# Fitting a nanobody to a helix on UPF0125 protein KDG44_14005

A lone lysine projects from an alanine-rich helix of the target, UPF0125 protein KDG44_14005 from Pseudomonadota. The starting nanobody met it in three ways: through packing, a hydrogen bond and a salt bridge. All structures and binding effects here are model predictions, and experiments might show something different.

Target sequence: MRIQVELAWSPRAGEVQLLTLTLPQGATIADAIAKAVARGVWDSPPELAPAVWGRARDASHPLRDGDRLELLRPLAADPMEARRRRHRGARQAKK

Starting nanobody: EVQLVESGGGLVQAGGSLRLSCVASGISIGGRTFAWYRQPPGNERDWVATIFSPSTLYADSVKGRFTVSRDNAKNTLYLQMNSLEPEDTATYYCWDVDTEIWGQGTLVTVSS

The two are predicted to dock like this:
Amino acid sequence: MRIQVELAWSPRAGEVQLLTLTLPQGATIADAIAKAVARGVWDSPPELAPAVWGRARDASHPLRDGDRLELLRPLAADPMEARRRRHRGARQAKK
Amino acid sequence: EVQLVESGGGLVQAGGSLRLSCVASGISIGGRTFAWYRQPPGNERDWVATIFSPSTLYADSVKGRFTVSRDNAKNTLYLQMNSLEPEDTATYYCWDVDTEIWGQGTLVTVSS
Repeated sequence: MRIQVELAWSPRAGEVQLLTLTLPQGATIADAIAKAVARGVWDSPPELAPAVWGRARDASHPLRDGDRLELLRPLAADPMEARRRRHRGARQAKK
Repeated sequence: EVQLVESGGGLVQAGGSLRLSCVASGISIGGRTFAWYRQPPGNERDWVATIFSPSTLYADSVKGRFTVSRDNAKNTLYLQMNSLEPEDTATYYCWDVDTEIWGQGTLVTVSS
């Protein structure tokens, strides 16, 4: 059984690229990234923050048929958002 | 015909180490994307790691303990597993992303 996942990513500020990926059932975000790399979407694996339907997820997160996977630029480039995330992240992150 | 053959599984005590091998034939492993998966007894297959050309992604549960590498001369992928825990008990598979070919699997049992 195979699933279809739409991959959205921003190679440059102000630009969005879309690609439909066909993956085996039970595939994860890591599998989607691997498929994109194998298809030549990137020269090298991106340092992007994955999200599914706008919610942050880690690479082991399983995908479902019809999911929209977004690879977002790291929020560290947004000073106000990075400050808010640093507060929550500091409670969970090992320092 | 593309084939992947895993080996190196066995019984190991918790805290121990084990290195799995995945030998490829019919394709060259250089520059290709591969993944390691595991299937615990009675459970669904779990993603472990993916090796891209120069970089690797790991599942959080194995990060810092497992390392994937490749030896292009031997056409072989490796999974080095350190600090093994009983929860790591599973049949481990390698998977070629492009062809979607699986190996036959190698059983790793971690005893307390």

Numbering runs sequentially along each chain, without an antibody scheme.

## T to P at position 33

The binder's T33, in CDR1, rested against A34 of the target helix. Proline was predicted to boost binding, and this mutant became the working design. Its compact, nonpolar ring touched both A34 and V37 of the target, probably suiting that surface better than a hydroxyl group.

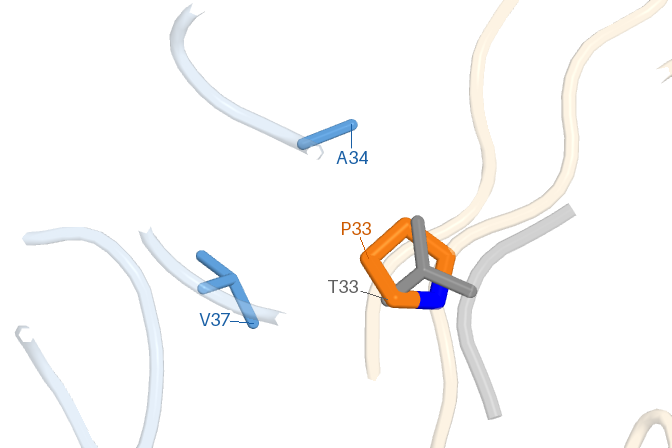
T to P at position 33 beside target A34 and V37, with the old side chain gray, the new one orange and target residues blue. Dashes in these pictures mark polar contacts in a single prediction; the text goes by what most predictions agree on, which may be fewer bonds.

## F to V at position 52

In CDR2, F52 covered target I33, A34, V37 and P45. Predicted affinity fell with valine. The smaller side chain no longer reached I33, and binder P33 lost target V37, suggesting thinner hydrophobic packing.

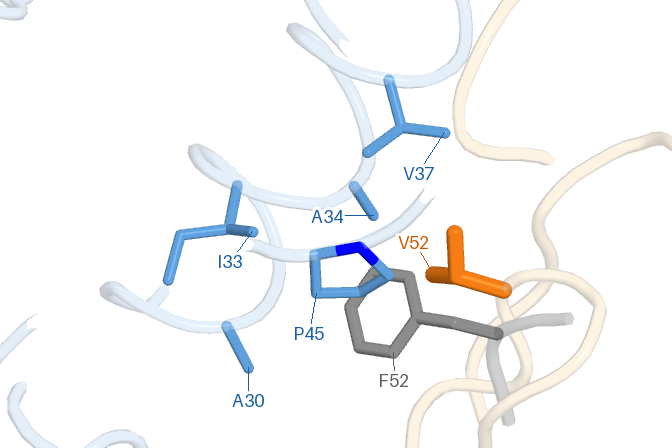
F to V at position 52, with target I33, A34, V37 and P45.

## L to S at position 57

L57 in CDR2 only grazed target I33 and A59. Serine brought a predicted loss. The nanobody adopted a different pose, with S57 brushing target Q25, so bulk here may help set its orientation.

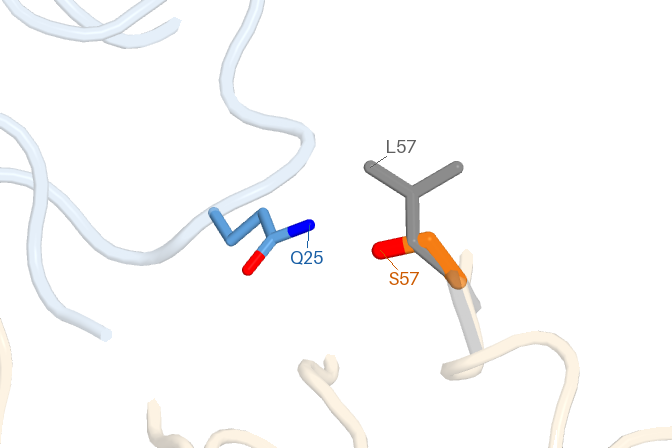
L to S at position 57 near target Q25, with the old binder overlaid on the new pose.

## S to D at position 55

S55 in CDR2 lightly touched target P45. Aspartate was predicted to be very damaging. That light contact remained, but binder P33 slipped from target A34 and V37 to A38, and binder V97 lost target D31. The added charge may have disturbed the fit along the helix.

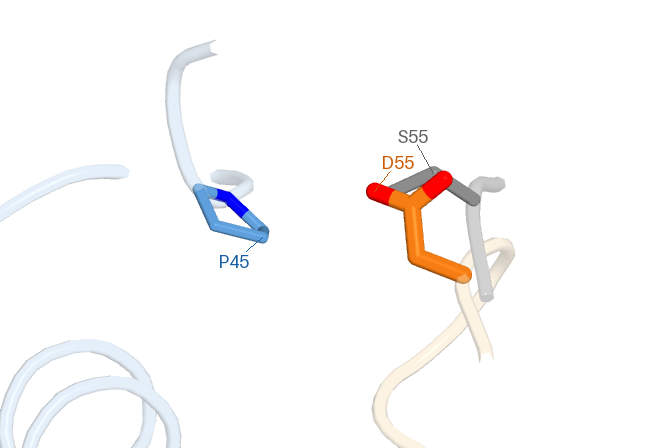
S to D at position 55, beside target P45.

## P to K at position 54

P54 in CDR2 made only glancing contact with target S44. Lysine produced a predicted gain and joined the working design. It settled against S44 without forming a salt bridge, so its longer reach may have been what helped.

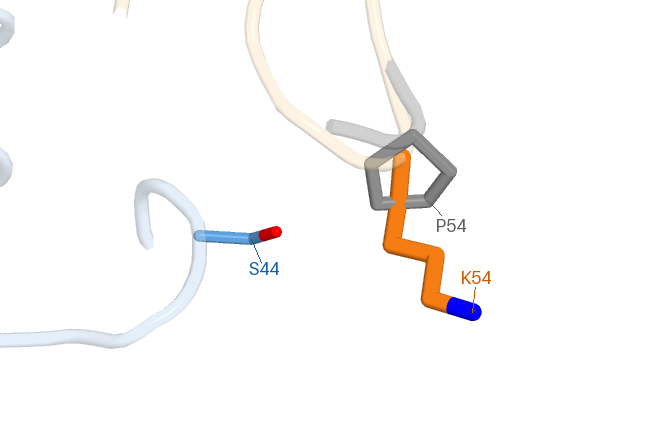
P to K at position 54, beside target S44.

## F to L at position 52, S to W at 53, V to F at 97

F52 covered the target's hydrophobic patch, while S53 hydrogen-bonded to target S44 and the D43 backbone. V97, in CDR3, lay against target A34 and K35, its backbone hydrogen-bonding to that lysine. Together, the substitutions were predicted to diminish binding sharply. No reliable pose emerged. Two new aromatic side chains may have crowded the interface, though their effects could not be separated.

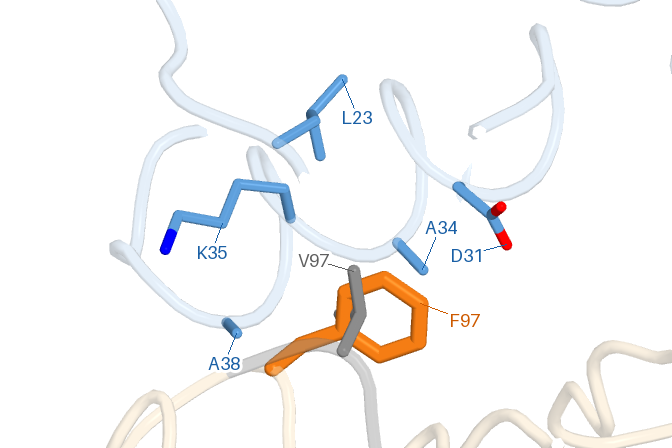
V to F at position 97, with target D31, A34, K35 and A38.

## S to Q at position 53, V to T at 97, E to Y at 100

Besides S53 and V97, this mutant altered CDR3's E100, which formed salt bridges with target R2 and K35 and touched P24. The predicted loss was large. Q53 had no stable contact, and T97 kept only target A34. Y100 still touched P24 and hydrogen-bonded to target K35 and the T22 backbone, apparently too little to replace the lost interactions.

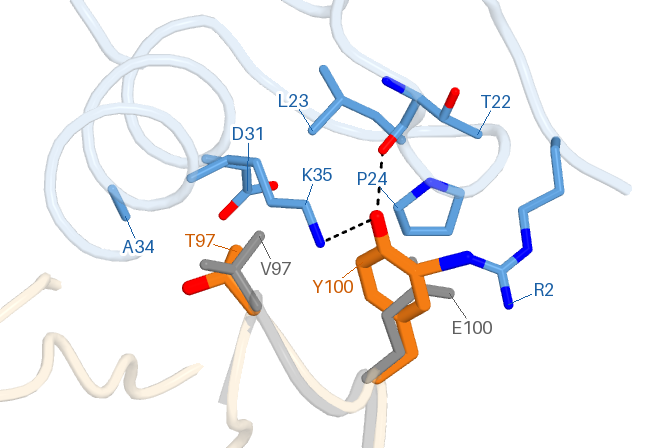
E to Y at position 100 and V to T at 97, with target R2, T22, P24, A34 and K35.

## S to G at position 53, K to R at 54, E to A at 100

S53 and K54 held the target loop around S44, and E100 paired with two positive charges. Predicted affinity fell steeply. Neither G53 nor R54 kept a steady contact, and A100 merely brushed target R2. Releasing both regions at once probably explains the drop.

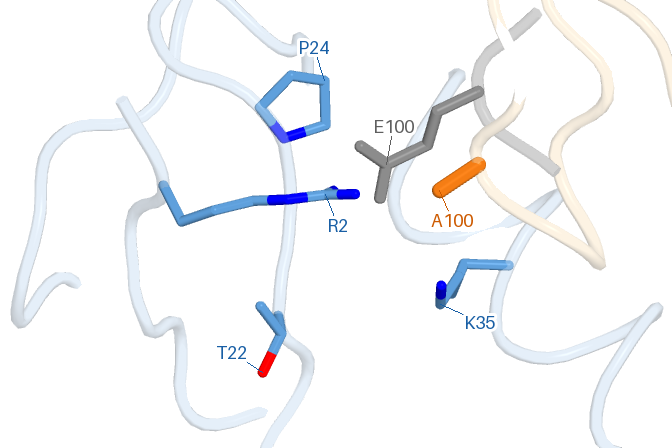
E to A at position 100, with target R2, T22, P24 and K35.

## S to F at position 53

Here S53, with its two hydrogen bonds to the target loop, changed alone. Phenylalanine was predicted to diminish binding. Its ring leaned on target V37 and D43, but both hydrogen bonds disappeared, as did the salt bridge from binder E100 to target K35. The new packing seemingly did not cover those costs.

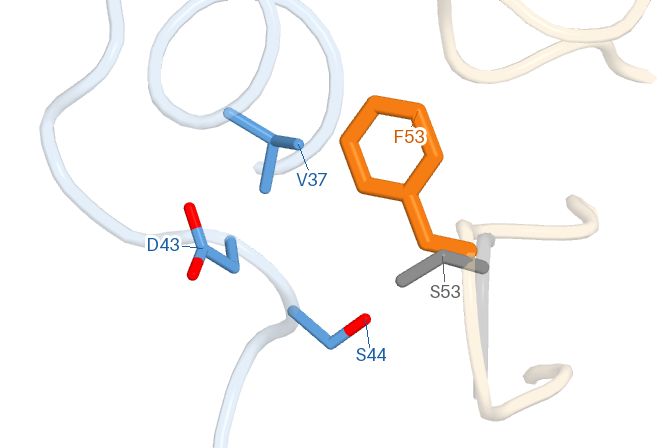
S to F at position 53, with target V37, D43 and S44.

## P to Y at position 33

The binder's P33 sat against target A34 and V37. Tyrosine caused a large predicted loss. The nanobody could not be placed with confidence, perhaps because the ring was too big to fit against the helix.

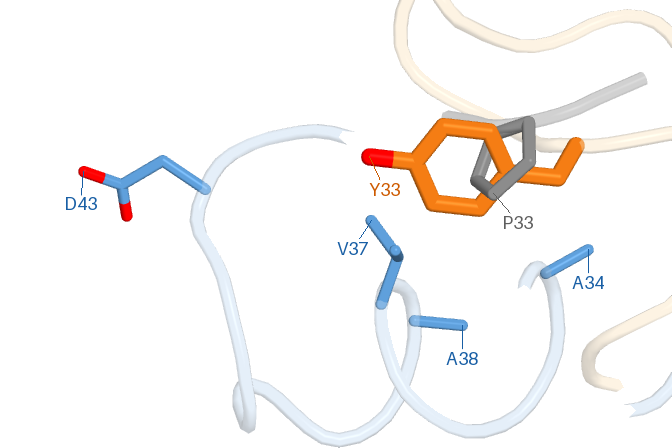
P to Y at position 33, with target A34, V37, A38 and D43.

## P to E at position 33

Glutamate next replaced the same proline facing target A34 and V37. It was predicted to be severely damaging. Again there was no dependable pose, and a charge would plausibly be costly to bury on this nonpolar surface.

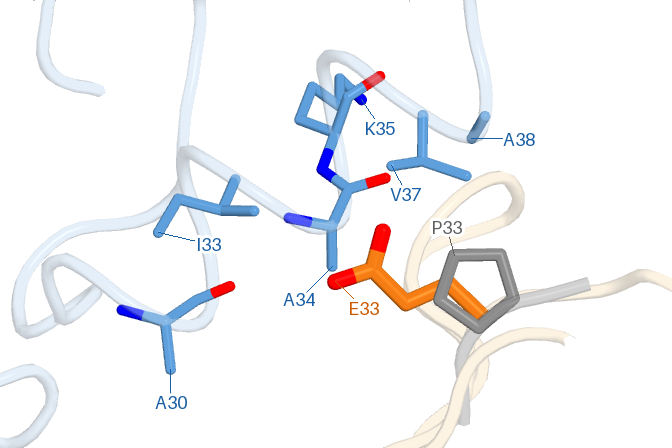
P to E at position 33, overlaid on the earlier pose, with target A34, V37 and A38.

## W to Y at position 95, V to F at 97, E to V at 100

In CDR3, W95 lay against target P24 and D31, V97 held the helix, and E100 bridged target R2 and K35. Predicted affinity fell. Y95 only skimmed its partners, V100 had no lasting contact, and F97 reached target A38 but lost the backbone hydrogen bond. Any of these changes could have contributed.

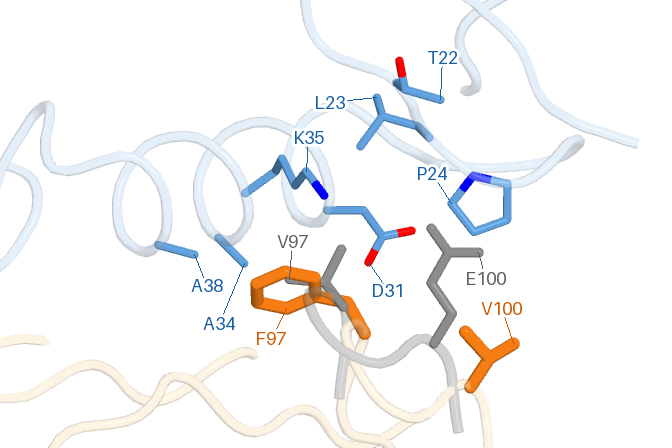
V to F at position 97 and E to V at 100, with target P24, A34, K35 and A38.

## F to V at position 52, S to P at 53, D to K at 98

F52 covered the hydrophobic patch, S53 bonded to the target loop, and CDR3's D98 touched target A38. The combination was predicted to be advantageous, and all three substitutions entered the working design.

V52 lost target I33, P53 traded the hydrogen bonds for packing on target V37 and D43, and K98 kept A38. Binder P33 and L57 gained target A38 and A30, respectively. Valine alone had been unfavorable earlier, so context apparently mattered. Proline may have reshaped CDR2, or the charge reversal may have helped, but neither was tested alone.

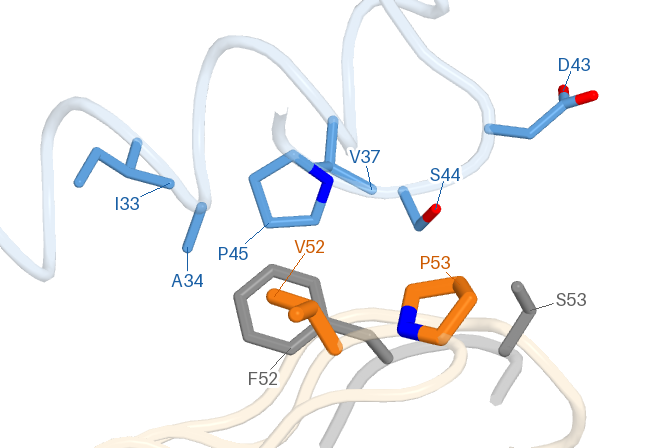
F to V at position 52 and S to P at 53, with target I33, V37, D43, S44 and P45.

## T to I at position 50

T50 in CDR2 was just within reach of target A30 and A34. Isoleucine was predicted to diminish binding greatly. No convincing pose remained. Those faint contacts do not explain so large an effect, though the position may need a small or polar side chain.

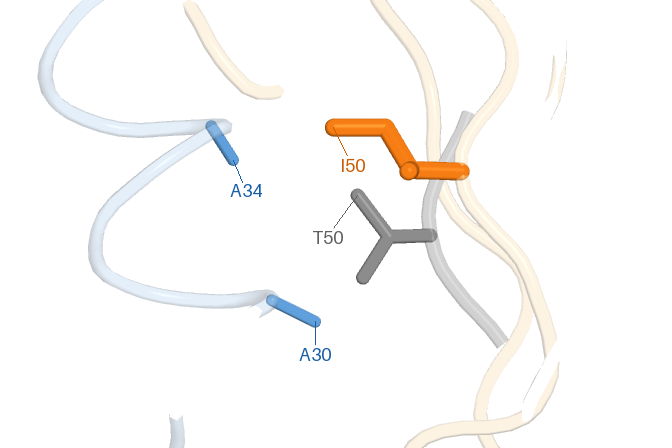
T to I at position 50, with target A30 and A34.

## L to Y at position 57

By now, binder L57 rested on target A30. Predicted affinity rose with tyrosine, which was carried forward. Y57 spanned target A30 and A59, while binder W47 and T50 gained hydrogen bonds to target D31. A few packing contacts elsewhere were lost, suggesting that the larger ring reseated the nanobody in favor of D31.

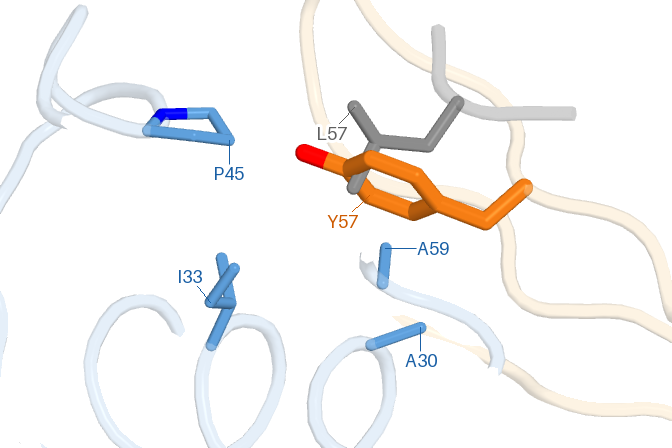
L to Y at position 57, with target A30, I33, P45 and A59.

## V to R at position 97

V97 nestled against target A34, K35 and A38, keeping its backbone hydrogen bond. Arginine brought a steep predicted loss. The pose became uncertain, possibly because a long, positive side chain fitted poorly beside K35.

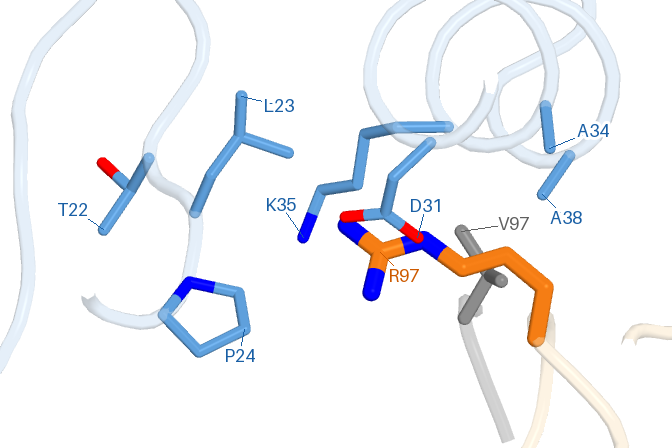
V to R at position 97, with target D31, A34, K35 and A38.

## The resulting design

The best design combined T to P at position 33, F to V at 52, S to P at 53, P to K at 54, L to Y at 57 and D to K at 98. Its interface was confidently modelled, and its predicted gain over the start was large.

Final nanobody: EVQLVESGGGLVQAGGSLRLSCVASGISIGGRPFAWYRQPPGNERDWVATIVPKSTYYADSVKGRFTVSRDNAKNTLYLQMNSLEPEDTATYYCWDVKTEIWGQGTLVTVSS

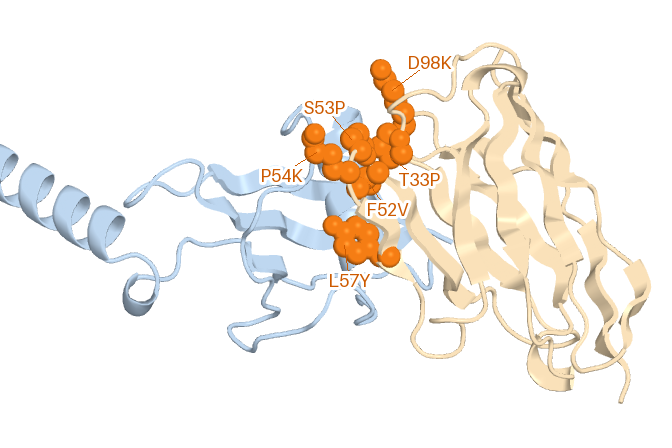
The whole final complex, with the target pale blue, the binder pale orange and side chains that differ from the start as orange spheres.

## What this target wants

The predictions favor compact, nonpolar side chains at binder positions 33 and 97, against the target helix around A34. They also favor keeping the binder's hydrogen-bonding Y37, W47 and T50 around target D31, W95 against target P24, and an acidic E100 paired with target R2 and K35.

In CDR2, they favor tyrosine at 57 over target A30 and A59, and lysine at 54 against target S44. Binder V52, P53 and K98 are supported only as a set.

The choices to avoid are tyrosine or glutamate at binder position 33, isoleucine at 50, phenylalanine at 53, aspartate at 55, serine at 57 and arginine at 97. Every mutant lacking E100 also showed a predicted loss, although each carried other substitutions too.